# Mutating an antibody Fv against a NIPSNAP family protein

The target is a NIPSNAP family protein from Oscillospiraceae.

Target sequence: MYELRIYHINPGKLDLVVQRFEQHTFHIFERLGIQVVDFWVDCSGDDTLYYIVKWADKAEMDEKWGLFVDDAEWKAAYADSEKDGETVHTIENHLMERLAGAPQNWA

Starting Fv, heavy chain (HC) and light chain (LC), each numbered sequentially: VH: EVKLVESGGGLVKPGGSLKLSCAASGFNILQSEMSWVRQTPEKRLEWVVSIDELGLQRYLDSVKGRFTVSRDNARNILYLQMTSLRSEDTAMYFCARLPINPNGENGDPSVWGAGTSVTVSS VL: DVLMTQTPLSLPVSLGDQASISCRSSQTLLLSKGNTYLDWFLQKPGQSPKLLIYKASNRYSGVPDRFSGSGSGTDFTLKISRVEAEDLGVYYCFQDYESPYTFGGGTKLEIK

Computed backbone of the complex, before any changes:
Amino acid sequence: MYELRIYHINPGKLDLVVQRFEQHTFHIFERLGIQVVDFWVDCSGDDTLYYIVKWADKAEMDEKWGLFVDDAEWKAAYADSEKDGETVHTIENHLMERLAGAPQNWA
Amino acid sequence: EVKLVESGGGLVKPGGSLKLSCAASGFNILQSEMSWVRQTPEKRLEWVVSIDELGLQRYLDSVKGRFTVSRDNARNILYLQMTSLRSEDTAMYFCARLPINPNGENGDPSVWGAGTSVTVSS
Amino acid sequence: DVLMTQTPLSLPVSLGDQASISCRSSQTLLLSKGNTYLDWFLQKPGQSPKLLIYKASNRYSGVPDRFSGSGSGTDFTLKISRVEAEDLGVYYCFQDYESPYTFGGGTKLEIK
């Protein structure tokens, strides 16, 4: 249903990753129909980016991530951001369901 | 349940080519960083190549330009195309979920295949 | 490249002994968030490597508590508090801090 993604970013690379999201990744998500709940950066000074994706099911998730990694705009943007060293060290993902009866505070 | 199965190893002459396959089950290889690791006859372990969740490919310098990692997302298969093979490429080749990530769909289990043998000899 | 130096190359022990294996990296493996990207594997004869310890000190699921990892920065230790026969094999440290990812040369744990 929902996927929490956590990007552990290499030192000094947070702004590059944020810029890549703002200039490319958010637009690509819209074009591919990848519905994001929201994006956050860590408040404690750790170089960490968080976002949550809503999926109909695992089949949509697998299909859409496949389309994303093969997308020509993504490949070009990623190659550009990586030209001076790796930006993202580790990605965590956690599959989640909403608690039964929890109010939905976003659309 | 989570399993990796390599195939495609064999005996080849120097300068030859070989394509290894790694069939994954129990998890989606797109959601993991996947690696090929080789073990030499002297039992040394050497990471060779990886492809991550965002599509970044990383290569050991000695194999750059000769080896190509790829995947078939629909079939959940990781490949290693090897060309211009040298005697020092002789090893057991493992497919593995590496680097270690302590999370993921199934708690990010550590998994290695049993390996496929590659021998480069005249 | 990160060079991983592992000592000793061979460690003969009696069952019930404590064993200690050292791994040293040529640079820090500590990322700014406090994670240390050093792992330990055990390869038993005829098997693929199996994860024991990740991020320097975390035991992987199902690994007995007689195994412990410690260290930070560049110096790391794997300890086995009481060696059992099932612990025999070759131990490898591995850094996944930066590519190319690298293994130590291995330590063979064997009975005297």

All structures and outcomes here are computed predictions, untested by experiment.

## Around the target's H89 and I91

Which way does predicted binding move with HC G to L at position 55, HC E to P at position 105 and LC L to G at position 31? HC G55 grazes target V69, HC E105 grazes target N93, and LC L31 packs against target P11 and H89. (Residues without HC or LC are the target's.)

Result: Sharply downward, with no reliable pose. Lost packing or altered loop flexibility could be responsible.

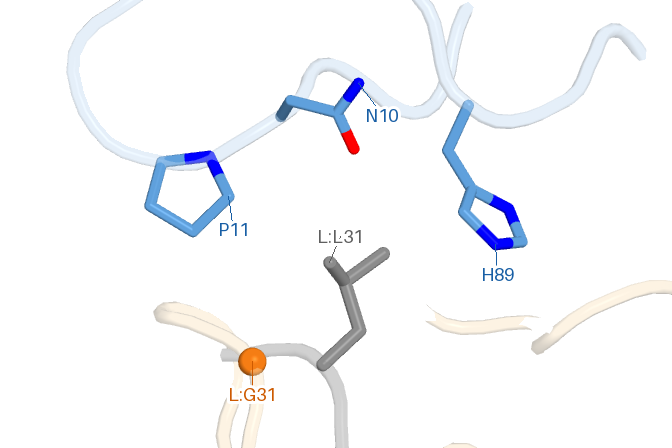
LC L to G at position 31 near N10, P11 and H89, with the old side chain gray, the new orange and target residues blue. Only one of the repeated predictions is pictured each time, with dashes for its possible hydrogen bonds; the text counts only contacts that most of the models share.

What is expected from HC E to Q at position 53, LC Y to F at position 97 and LC S to A at position 99? The old residues respectively pack on I91, hydrogen-bond through the backbone to H89, and hydrogen-bond to E86.

Result: Enhanced predicted binding; this mutant becomes the baseline. HC Q53 adds a hydrogen bond to I91's backbone, LC F97 keeps its backbone bond, and LC A99 lets go of E86. Glutamine's hydrogen-donating amide may help, though no mutation is isolated.

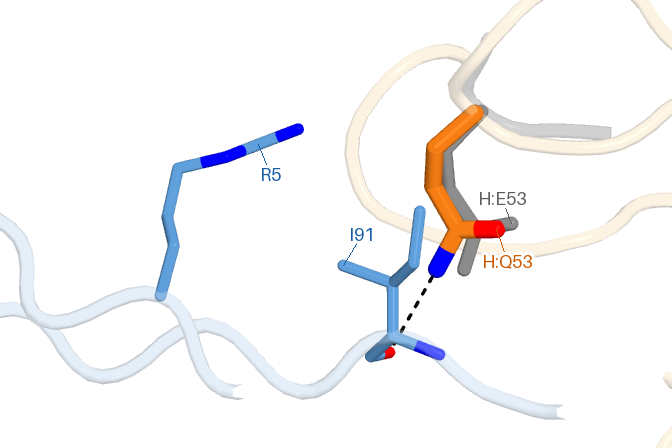
HC E to Q at position 53, beside R5 and I91.

Is it true that HC L to S at position 54, LC S to G at position 32 and LC Y to K at position 37 would impair recognition? HC L54 nestles among Y7, W74, Y78 and I91; LC S32 skims P11, D46 and D47; LC Y37 packs on H89 and hydrogen-bonds to T90.

Result: True, and severely, the prediction says. HC S54 keeps only a backbone bond to W74, while LC K37 loses the T90 bond. Serine is probably too small and polar for that hydrophobic pocket.

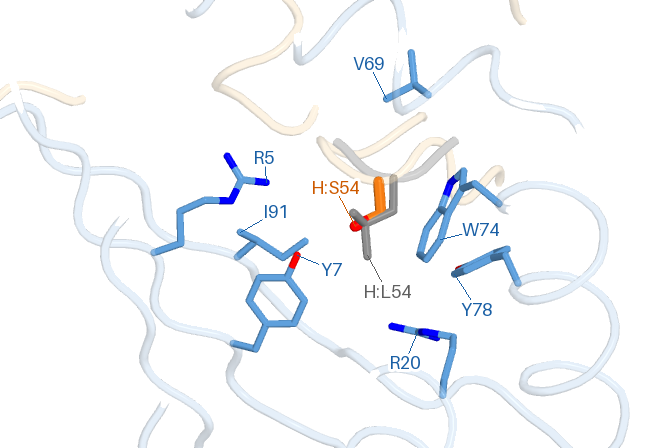
HC L to S at position 54, among Y7, W74, Y78 and I91.

Does the antibody bind more or less avidly after LC A to T at position 99? The alanine has no lasting target contact.

Result: Apparently neither; predicted binding is about unchanged, and alanine stays. Threonine restores a hydrogen bond to E86, which seems worth little.

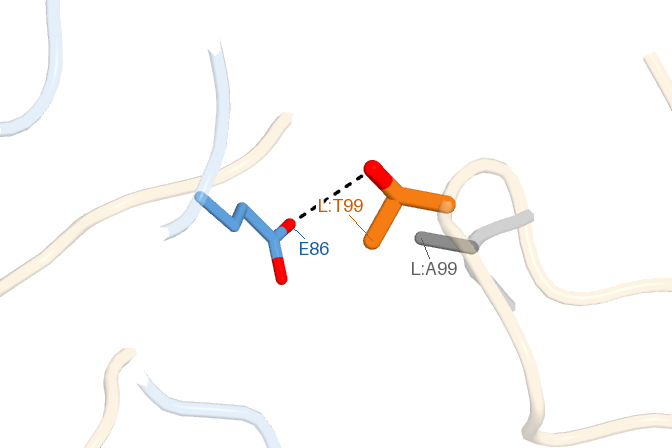
LC A to T at position 99, beside E86.

Does the fit improve with HC E to D at position 105 and LC L to F at position 31? HC E105 makes no steady contact; LC L31 rests on H89.

Result: Yes, modelled binding improves, giving a new baseline. LC F31 spreads across H8, N10 and H89, and HC N73 gains a bond to D70. Since HC D105 stays unengaged, the broad ring is the likelier contributor.

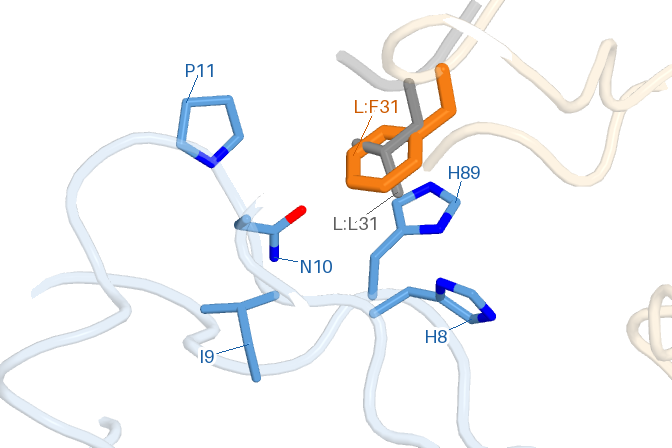
LC L to F at position 31, near H8, N10 and H89.

## The helical face and the H89 strand

Where do HC N to L at position 28 and LC D to S at position 96 take binding? HC N28 packs against and hydrogen-bonds to D62; LC D96 has no stable contact.

Result: Downward, in the prediction. LC S96 gains a backbone bond to H89, but HC L28 cannot hydrogen-bond to D62, and bonds to D70 and T90 disappear elsewhere. D62 plausibly prefers a polar partner.

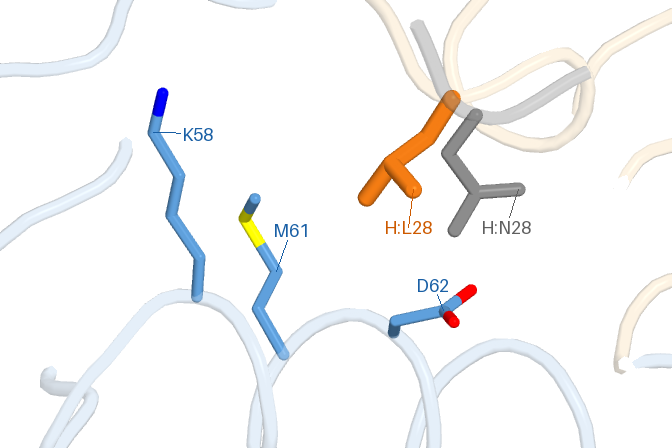
HC N to L at position 28, near K58, M61 and D62.

In short, what should LC F to Q at position 97 do? The phenylalanine's backbone hydrogen-bonds to H89.

Result: It is expected to diminish binding. That bond survives, while neighboring contacts are both gained and lost, leaving no clear explanation. Perhaps an aromatic ring supports the loop.

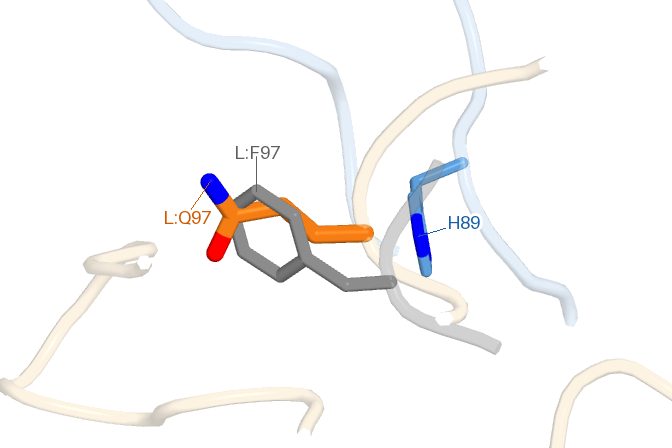
LC F to Q at position 97, beside H89.

Would recognition suffer from HC L to F at position 54, HC P to R at position 102 and LC F to Y at position 31? HC L54 occupies its pocket, HC P102 lies against T90 and E92, and LC F31 covers H8, N10 and H89.

Result: Yes, predicted recognition suffers greatly, despite new contacts. HC F54 trades Y7 for F68, HC R102 engages E86, H89 and I91, and LC Y31 bonds to I9's backbone but leaves H8 and N10. HC Q53 loses I91, suggesting that the bulkier residues displace an existing fit.

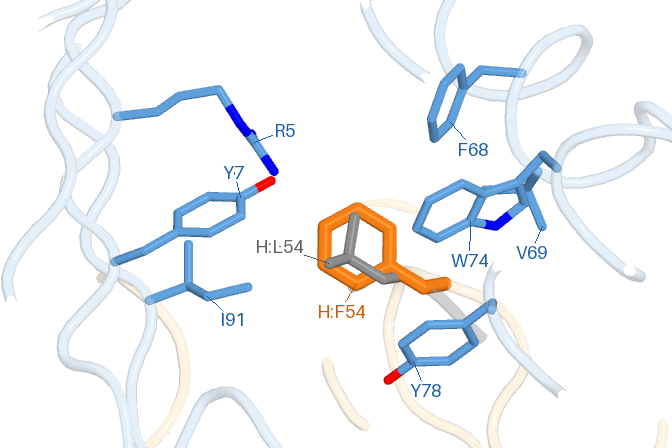
HC L to F at position 54, among Y7, F68, W74, Y78 and I91.

## The pocket rim, from E86 to I91

Is binding tighter or looser after HC L to G at position 56? The leucine leans on Y78 and E86.

Result: Tighter, according to the prediction, so glycine joins the baseline. It only brushes Y78, but HC L54 now also packs on V88. Removing bulk may let that leucine settle better.

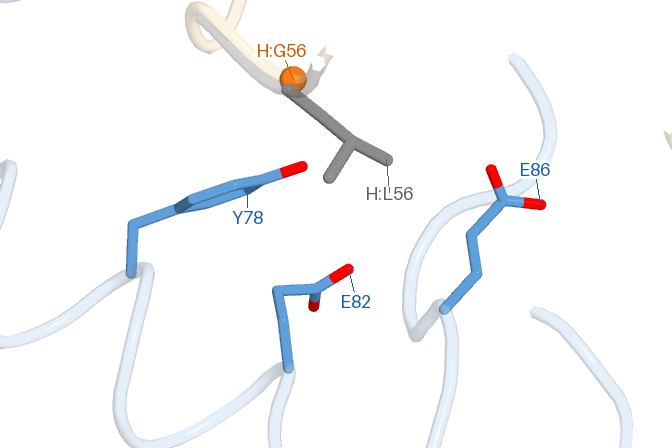
HC L to G at position 56, near Y78, E82 and E86.

Is complementarity improved by three HC mutations, Q to T at position 53, R to M at position 58 and I to N at position 100? HC Q53 grips I91, HC R58 forms a salt bridge with E86, and HC I100 grazes T90.

Result: No, predicted binding worsens greatly. HC T53 loses the bond to I91's backbone, HC M58 merely packs on E86, and HC N100 still grazes T90. Lost reach and charge are plausible causes.

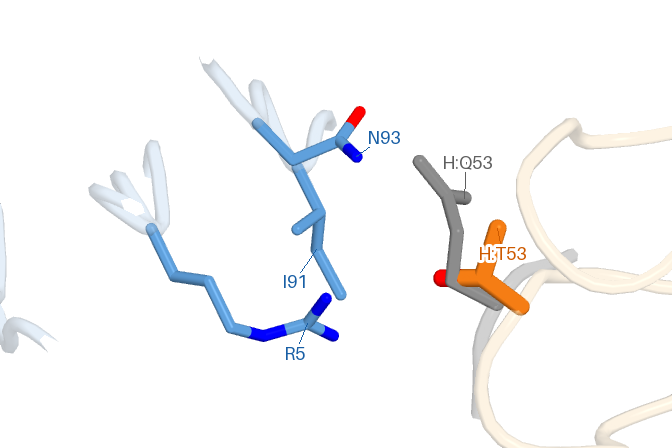
HC Q to T at position 53, near R5, I91 and N93.

## The patch around H8, H89 and T90

How does binding shift with HC N to D at position 101 and LC K to N at position 33? HC N101 lightly touches E92, as LC K33 does S44 and D46.

Result: Predicted binding stays about level, and the baseline stands. HC D101 makes no steady contact and LC N33 bonds to H8, while LC Y37 loses its T90 bond. These small changes may cancel.

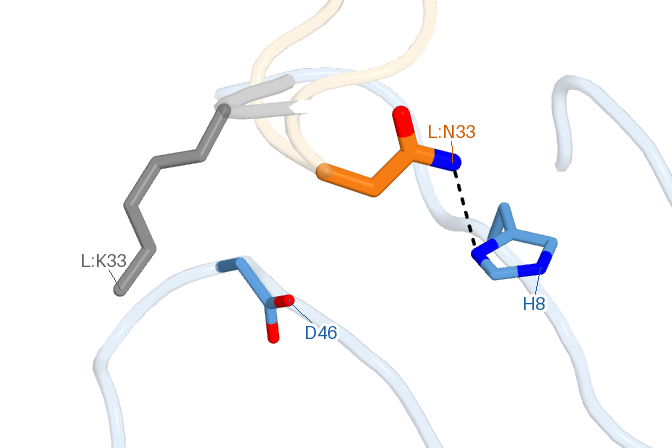
LC K to N at position 33, near H8 and D46, with the old binder laid onto the new pose.

What effect is expected from HC R to N at position 58 and LC Y to S at position 37? The arginine pairs with E86; the tyrosine holds H89 and T90.

Result: Expected binding is greatly diminished. HC N58 scarcely reaches E86, and LC S37 scarcely reaches H89. Both seem too short, though their shares of the loss are unknown.

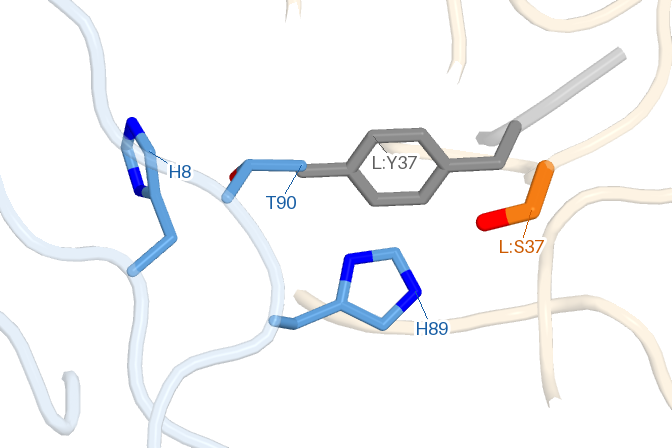
LC Y to S at position 37, near H8, H89 and T90.

Would LC Y to W at position 37 impair recognition? The tyrosine packs on H89 and hydrogen-bonds to T90.

Result: No, modelled recognition stays roughly steady, and tyrosine is retained. Tryptophan packs on both residues without the hydrogen bond, suggesting that a large aromatic surface suffices.

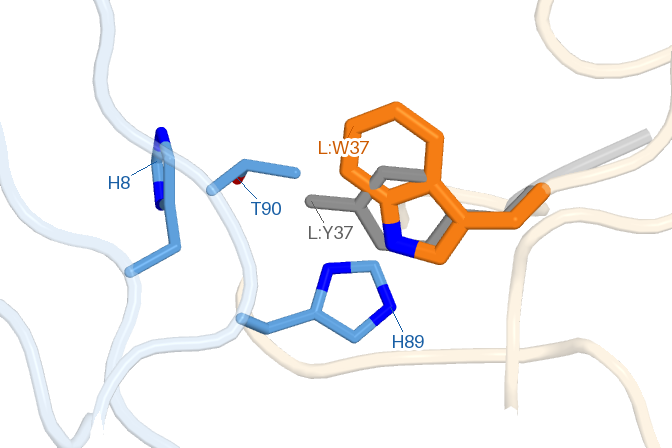
LC Y to W at position 37, near H8, H89 and T90.

## The hydrophobic surface from W65 to I91

Is binding more or less avid with HC L to R at position 30, HC L to R at position 54 and LC Y to H at position 37? HC L30 covers W65 and V69, HC L54 contacts W74, Y78, V88 and I91, and LC Y37 holds H89 and T90.

Result: Far less avid, the prediction suggests, and no trustworthy pose emerges. Placing charges against hydrophobic surfaces is probably costly.

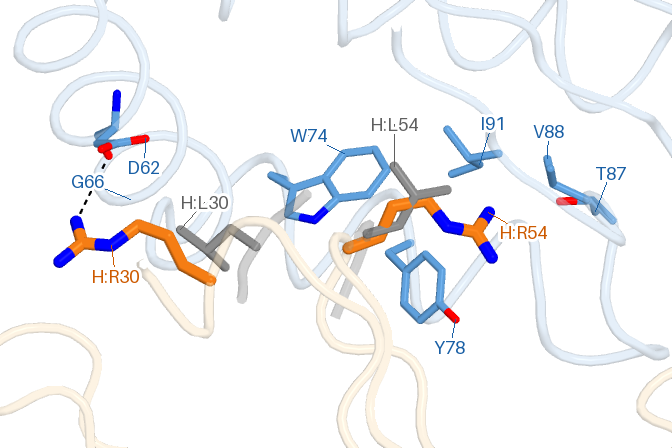
HC L to R at positions 54 and 30, with D62, G66, W74, Y78, V88 and I91.

Does the interface benefit from HC Q to Y at position 53 and HC N to T at position 101? HC Q53 packs on I91 and bonds to its backbone; HC N101 skims E92.

Result: No, predicted binding worsens. HC Y53 keeps the packing but loses the bond, HC T101 remains marginal, and HC L54 leaves V88. The ring probably cannot reproduce glutamine's bonding geometry.

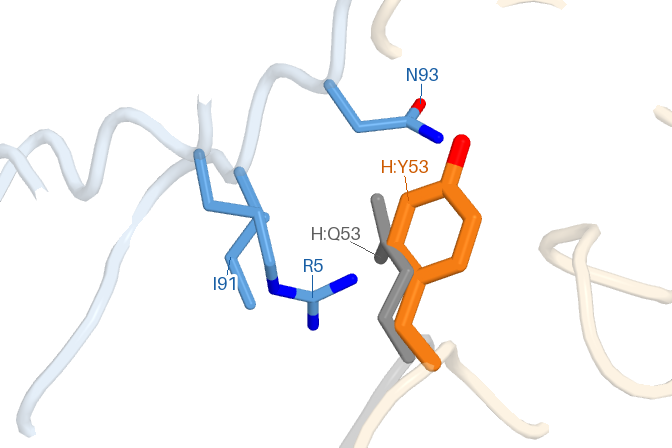
HC Q to Y at position 53, near R5, I91 and N93.

## The whole interface

The best design carries HC Q53, G56 and D105 with LC F31, F97 and A99. It is predicted to bind far better than the start, in a confidently modelled pose.

Final sequence: VH: EVKLVESGGGLVKPGGSLKLSCAASGFNILQSEMSWVRQTPEKRLEWVVSIDQLGGQRYLDSVKGRFTVSRDNARNILYLQMTSLRSEDTAMYFCARLPINPNGDNGDPSVWGAGTSVTVSS VL: DVLMTQTPLSLPVSLGDQASISCRSSQTLLFSKGNTYLDWFLQKPGQSPKLLIYKASNRYSGVPDRFSGSGSGTDFTLKISRVEAEDLGVYYCFQDFEAPYTFGGGTKLEIK

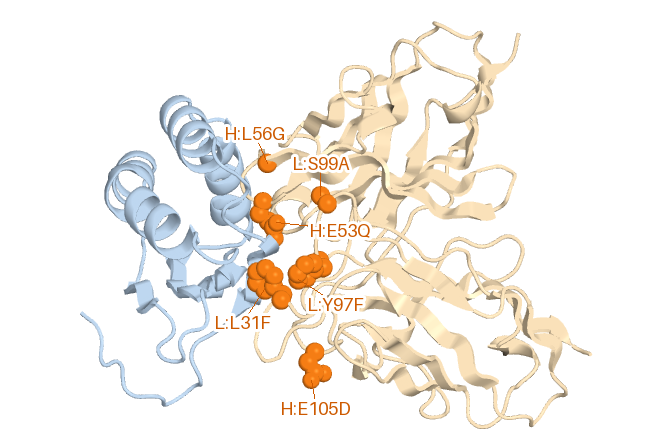
The final complex, with the target pale blue, the binder pale orange and side chains that differ from the start as orange spheres.

What does this target want? The predictions favor leucine at HC 54 among W74, Y78, V88 and I91, with glycine nearby at HC 56, and leucine at HC 30 against W65 and V69. Around these, they favor polar partners: HC Q53 for I91's backbone, HC R58 for E86, HC N28 for D62, and the unmutated HC Q31 for E3, R5 and N93. Near H89, they favor aromatics: phenylalanine at LC 31 and 97, and tyrosine or tryptophan at LC 37.

They disfavor charges on the hydrophobic patches, resizing HC L54, shrinking LC 31 or 37, and giving up the E86 salt bridge, although these warnings come from combined mutations. Extra hydrogen bonds at LC 33 or 99 bring no evident predicted gain.